Nanobody variants against a Vulcanisaeta phosphoribosyltransferase

A tryptophan on a β-strand, with a tyrosine, a lysine and an isoleucine close by in sequence, marked the site studied on a phosphoribosyltransferase from Vulcanisaeta. All structures and effects on binding described here came from computation, not experiment.

Target sequence: MADYHRYKWEDIERGVLKLVQDVVKSGYQPDVLIGISKGGVVIASLMSDMLGVPADLMQLSHWGFGKAKDDVVIKYGPSIDVKNLSVLLIDDVSDTGMTLNTAKEILIRLGAKEVKTAVLDYKAMSSKYVPDYYAYKWINWVYIIYPWESFETFKNVGINDARVIFTKHELIKMQELMRP

Starting nanobody sequence: EVQLVESGGGVVQPGRSLRLSCAASGFTISNYSMHWVRQAPGKGLEWIGNIINEEYKNYNPSLKSLVTISRDDSTNTLYLQMNSLRAEDTAIYYCARGFPAVEGYPGGIDYIQSWGKGTLVTVSS

Predicted complex (target, then binder):
């Protein structure tokens, strides 16, 4: 069975607090927080409350051509004009680092004065990009399960892993919500 | 099969030091957060500390000055050094495996997934 880590909401809040504390300690004063959909938006919303800084979002997609799916493009957002603004770009995890790095490059091209990056989870073994801020640094690769991804995880893992990850009650509820 | 076998317990006089060992098998200890926990007679579990690596350790604040956690990756062995033992340190001491190695997570019993059988330490004059 693969190594996995399932977050509780209180663990999310703890990690967000660590990110906020590190941003404040560093002296970085973002004008706007931009969350990468989906998990980045959840984290940016929580950080926005704690920092008193407005939050916006962007949605990226992987657009394949032929056999390669390495292109990352903006599907939606940001709605705010980032020209001459200091941005904190936020995602839930940096797995390969490609999404975070590409989104940063896009924001710079849109005229952002400065873009710094934050994630809850930095997978040091697999990420080619080192975020400016992270709450947790994972030494070995791990399958991370965020509270907002429980249904997606249920659909993507095999039944043997699902029985280890979820309680029997949760499995019944998930199966009932998925129509036959 | 994950196994954790503690050793080094016994009767020790107050004021003395003691080192406990935990032999791990079925996994590589350097890939996991490794913990020590104790349970005094008639009391609940008390988390002592954990180790991710030599540069990243957490201790229960009430015990921090009295204990040191270390490991030997070549022998897959976890250690607990205890100093200036007192009668209230009498307990069953458990070795435990936590989550995969991650820096930044707090310590505590809620992060433990596998337990050893424990070794009894009795501090008695």

Residues were numbered sequentially along each chain, not by an antibody scheme, and all mutations were in the nanobody. In the starting design, CDR3 residues A101 and E103 formed backbone-to-backbone hydrogen bonds with target I139 and K137, respectively, while V102 lay against target Y136 and W138. In the same loop, F99 and Y105 met target H5, and P106 and Y111 met target R14. From CDR1, N31 hydrogen-bonded to target N140, and Y32 to target D3.

The mutation E103->W in CDR3 ranked worse than the starting design. Besides making its backbone hydrogen bond, the glutamate had rested against target K137 and I139. With tryptophan, the nanobody could not be placed reliably, perhaps because a bulky, neutral ring suited the lysine's surroundings less well than a flexible acid.

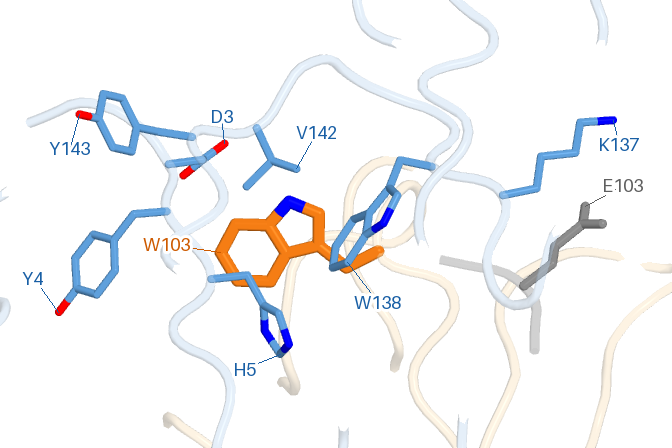
E103->W laid onto the earlier design's pose, with the old side chain in gray, the new one in orange and target residues including H5, K137 and W138 in blue. The close-ups each come from a single predicted structure, whose polar contacts are dashed; the text counts only contacts that most of the models share.

Y105->R, also in CDR3, was predicted to be damaging. The tyrosine had hydrogen-bonded to target H5 and lain against both H5 and Y136, whereas the arginine design had no dependable binding geometry. A charged group was probably a poor match for this aromatic patch.

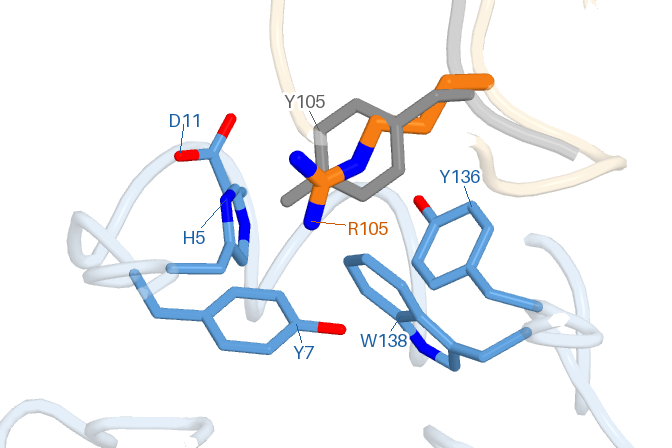
Y105->R with target H5, Y7, D11, Y136 and W138.

In CDR2, N53->T ranked better and became the best design so far. The asparagine had made no consistent contact, while the threonine just reached target I139. Its methyl group may have offered the isoleucine a little nonpolar surface. So light a contact explained the gain only partly, especially as binder P106 lost its contact with target R14.

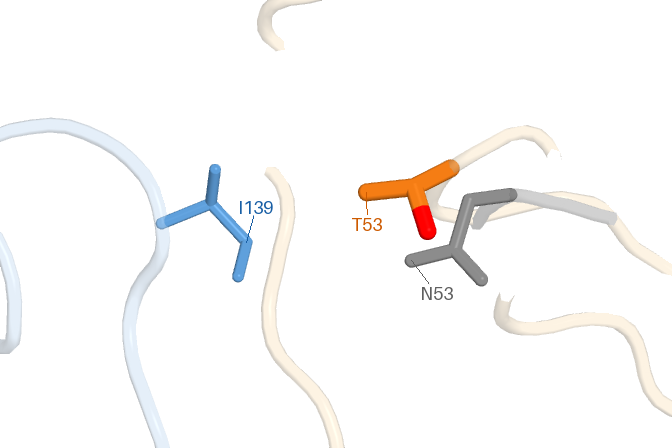
N53->T beside target I139.

Adding F99->Y + V102->Y to the T53 design was predicted to be severely damaging. F99 had lain against target H5, and V102 against target Y136 and W138, but the double mutant yielded no trustworthy complex. Either the added hydroxyl or the much larger side chain at 102 could have crowded the interface.

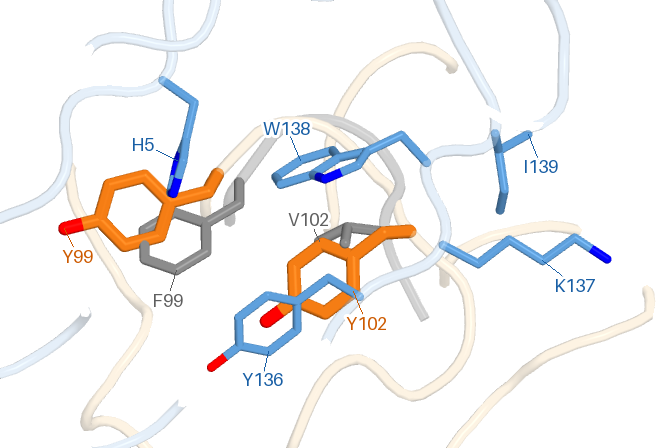
F99->Y + V102->Y with target H5 and Y136 through I139.

F99->I was predicted to be advantageous and was carried forward with T53. Isoleucine kept the contact that phenylalanine had made with target H5. Elsewhere in CDR3, Y105 gained a contact with target D11, Y111 gained a hydrogen bond to it, and P106 again met target R14. A smaller hydrophobic residue may have let the loop settle against the helix bearing D11 and R14.

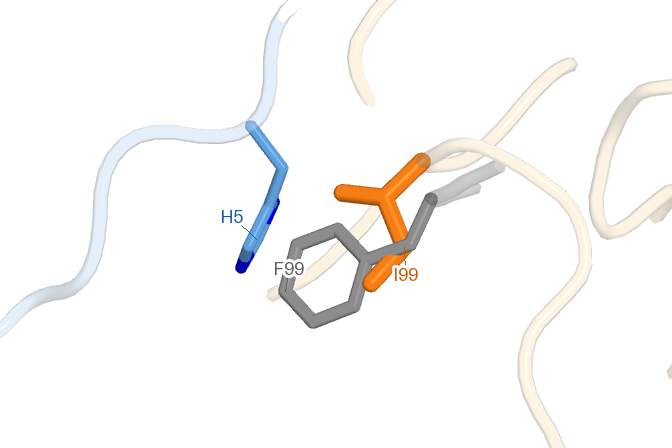
F99->I next to target H5.

The design with V102->L + E103->D ranked far worse than the best design so far. The original pair had contacted the target from Y136 to I139, and no reliable arrangement emerged for their replacements. Both mutations preserved chemical character, which suggested that side-chain length or shape mattered here, though neither could be blamed individually.

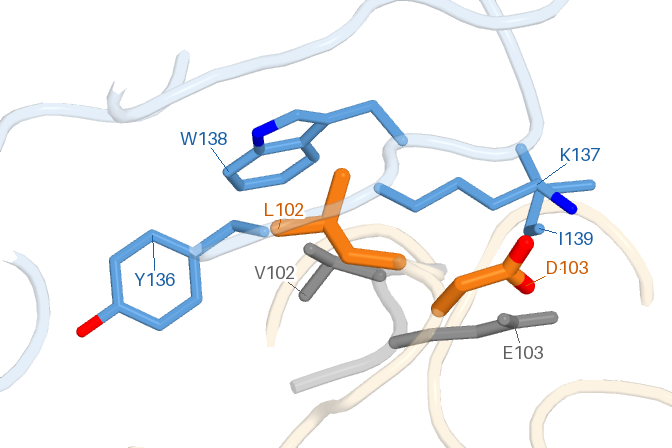
V102->L + E103->D superimposed on the earlier pose, with target Y136, K137, W138 and I139.

With Y105->N, the nanobody ranked worse. The tyrosine had hydrogen-bonded to target H5 and contacted H5, D11, Y136 and W138, whereas asparagine only grazed Y136. Binder P100 and P106 also lost their respective contacts with target W138 and R14. A small polar residue apparently could neither cover this patch nor support the neighboring loop.

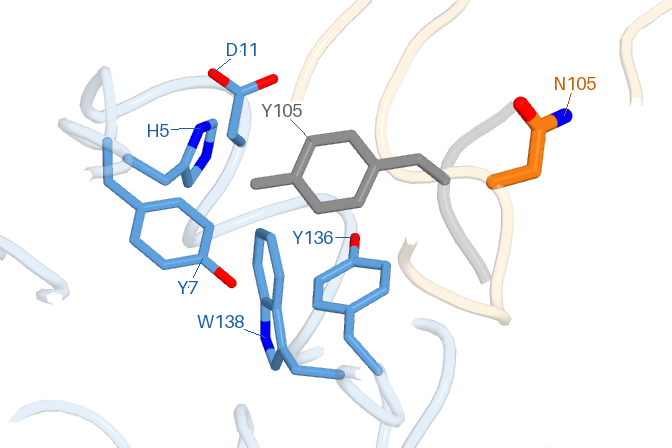
Y105->N among target H5, Y7, D11, Y136 and W138.

I52->L + G104->L, spanning CDR2 and CDR3, was predicted to be highly damaging. I52 had rested on target I139, and G104 had lightly brushed target A135 and Y136. The mutant's position on the target was uncertain. Leucine at 104 may have lacked room or restricted a bend that glycine allowed, but the change at 52 could also have contributed.

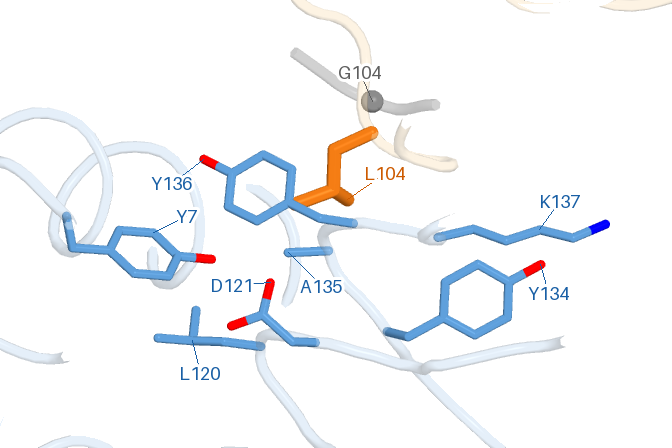
G104->L laid onto the earlier pose, near target Y7, A135, Y136 and K137.

The combination V102->P + G104->L ranked far worse. No credible complex was obtained, so the valine's contacts with target Y136 and W138 had no identifiable replacement. Proline removes a backbone NH and, like the loss of glycine, limits the shapes a loop can take. Both designs containing L104 fared badly, but that mutation was never isolated.

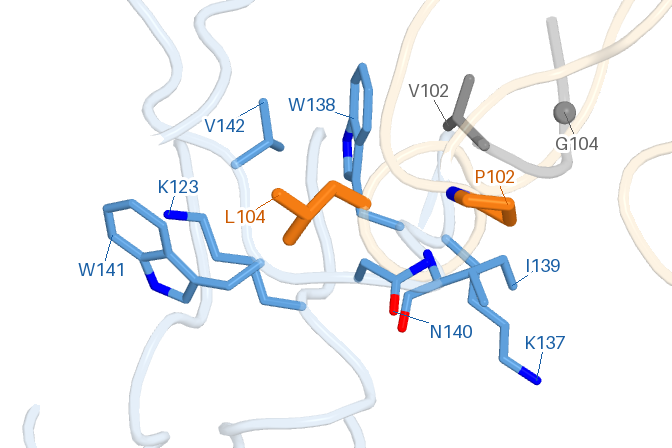
V102->P + G104->L on the earlier pose, with target residues including K137, W138 and I139.

E103->L was predicted to be strongly damaging. Leucine might have been expected to suit target I139, which the glutamate had touched along with K137, yet the design found no well-defined placement. As with tryptophan, removing the negative charge beside the lysine was a plausible cause.

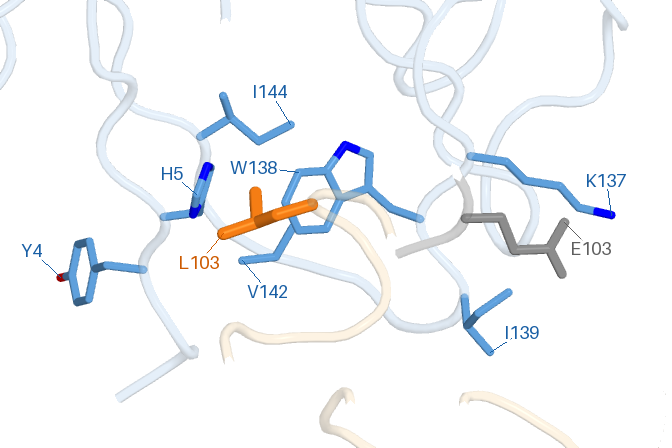
E103->L overlaid on the earlier pose, with target residues including K137, W138 and I139.

I52->V was predicted to be tolerated, ranking about level with the best design so far, and was not adopted at this step. Shortening the side chain by one carbon left only a marginal contact with target I139, suggesting that close packing from this CDR2 position contributed little.

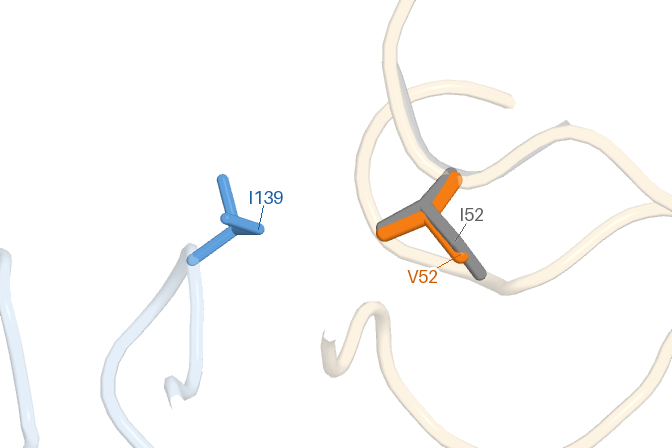
I52->V beside target I139.

A design carrying Y32->E + Y105->I ranked far worse. It gave up the CDR1 tyrosine that had hydrogen-bonded to target D3 and the CDR3 tyrosine on the aromatic patch, and it could not be positioned with confidence. Glutamate may have been repelled by D3, or the β-branched isoleucine may have fitted poorly; the two effects were not separable.

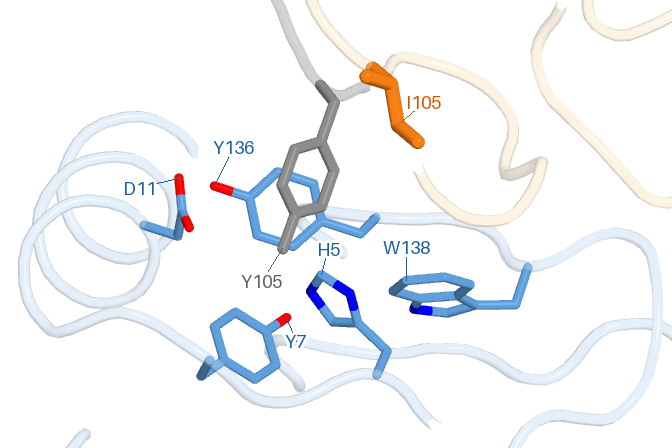
Y105->I laid onto the earlier pose, with target H5, Y7, D11, Y136 and W138.

Y105->L left the ranking essentially unchanged, and the tyrosine was retained. Leucine kept the contact with target Y136 but lost those with H5, D11 and W138, including the hydrogen bond. The contacts alone did not explain this tolerance, although comparison with asparagine and arginine suggested that hydrophobicity mattered more than hydrogen bonding.

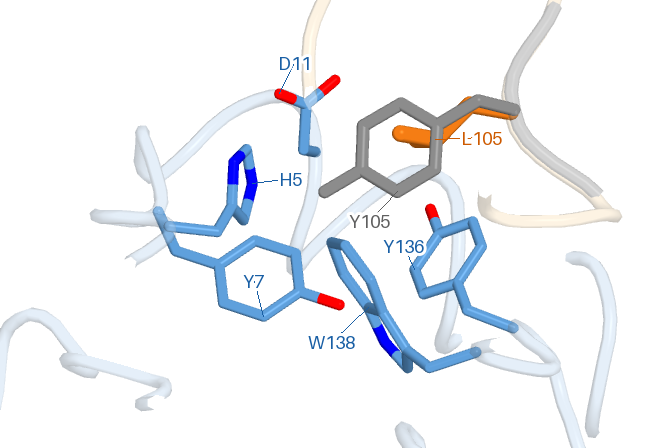
Y105->L with target H5, Y7, D11, Y136 and W138.

I52->V + Y105->F was predicted to be advantageous, and both mutations were kept. Valine again only skimmed target I139. Phenylalanine lost the hydrogen bond to target H5 but preserved the ring's contacts with H5, D11, Y136 and W138 and added target Y7. Binder S30 also gained a backbone hydrogen bond to target N140. Because I52->V alone had been neutral, the gain probably came from phenylalanine, which could fill the patch without having to accommodate a hydroxyl.

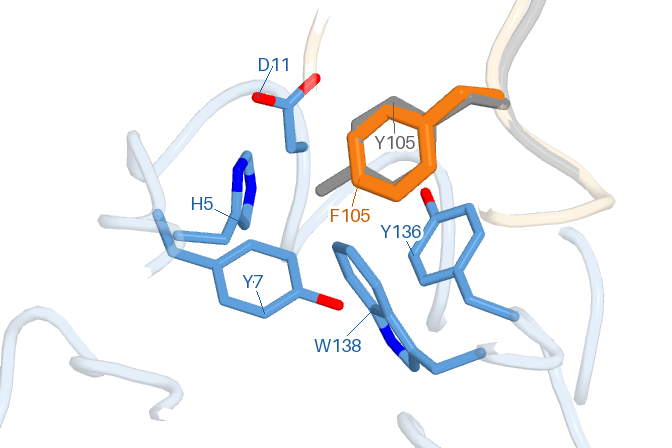
Y105->F among target H5, Y7, D11, Y136 and W138.

Against this new best design, P106->R in CDR3 ranked far worse. The proline had leaned on target R14, and the arginine design gave no reliable complex. Repulsion between the two arginines and loss of the proline's rigidity were both possible explanations.

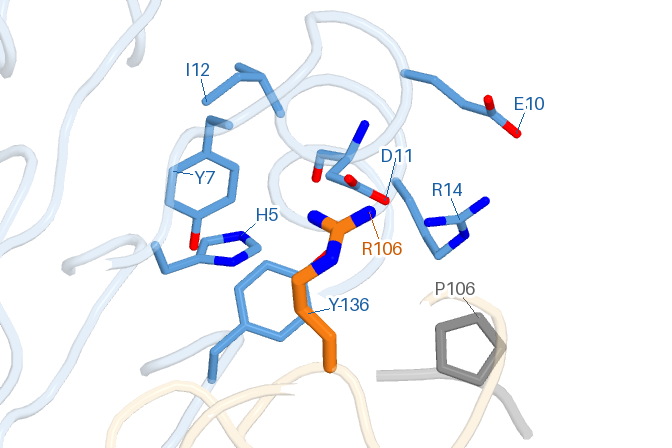
P106->R superimposed on the earlier pose, near target E10, D11 and R14.

E103->R was predicted to be severely damaging. Where glutamate had lain along target K137 and I139, arginine left the binding geometry unresolved. Placing a positive charge next to the lysine was probably unfavorable, in keeping with the losses seen for neutral replacements.

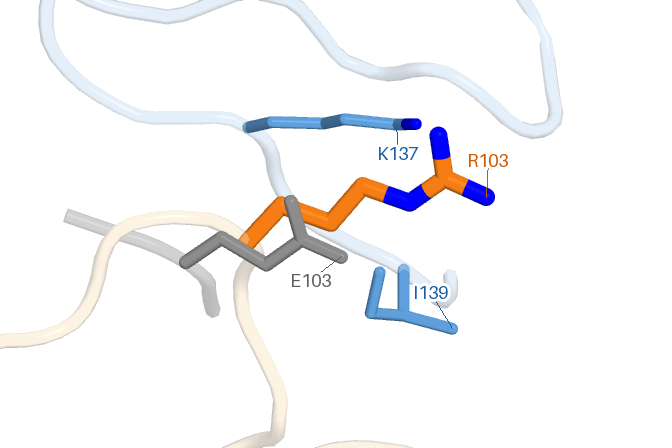
E103->R laid onto the earlier pose, with target K137 and I139.

The best design overall carried I52->V + N53->T + F99->I + Y105->F. It ranked far better than the starting design, and its interface was predicted with moderate confidence.

Its sequence was: EVQLVESGGGVVQPGRSLRLSCAASGFTISNYSMHWVRQAPGKGLEWIGNIVTEEYKNYNPSLKSLVTISRDDSTNTLYLQMNSLRAEDTAIYYCARGIPAVEGFPGGIDYIQSWGKGTLVTVSS

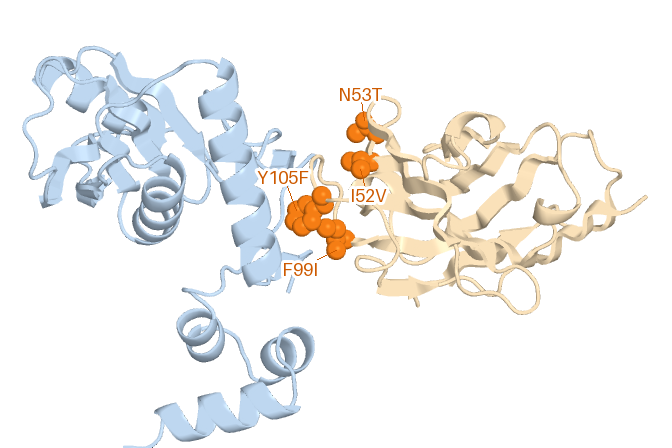
The whole final complex, with the target in pale blue, the nanobody in pale orange and the side chains that differ from the start as orange spheres.

The predictions favored a binder whose CDR3 paired its backbone with target K137 and I139 through E103 and A101, while compact P100 and V102 covered target W138. Glutamate was preferred at 103 over aromatic, aliphatic and basic replacements. Position 105 favored a hydrophobic side chain, best of all phenylalanine, against target H5, Y7, Y136 and W138, and isoleucine was preferred to phenylalanine at 99, beside H5. Around this core, binder P106 and Y111 engaged the target helix bearing D11 and R14, CDR1 hydrogen-bonded to target D3 and N140, and threonine at 53 met target I139. Position 52 accepted either isoleucine or valine.

The predictions disfavored arginine at binder positions 103, 105 and 106, and a small polar residue at 105. They also argued for caution in replacing binder Y32, V102 or G104, or in shortening E103, although that evidence came only from paired mutations.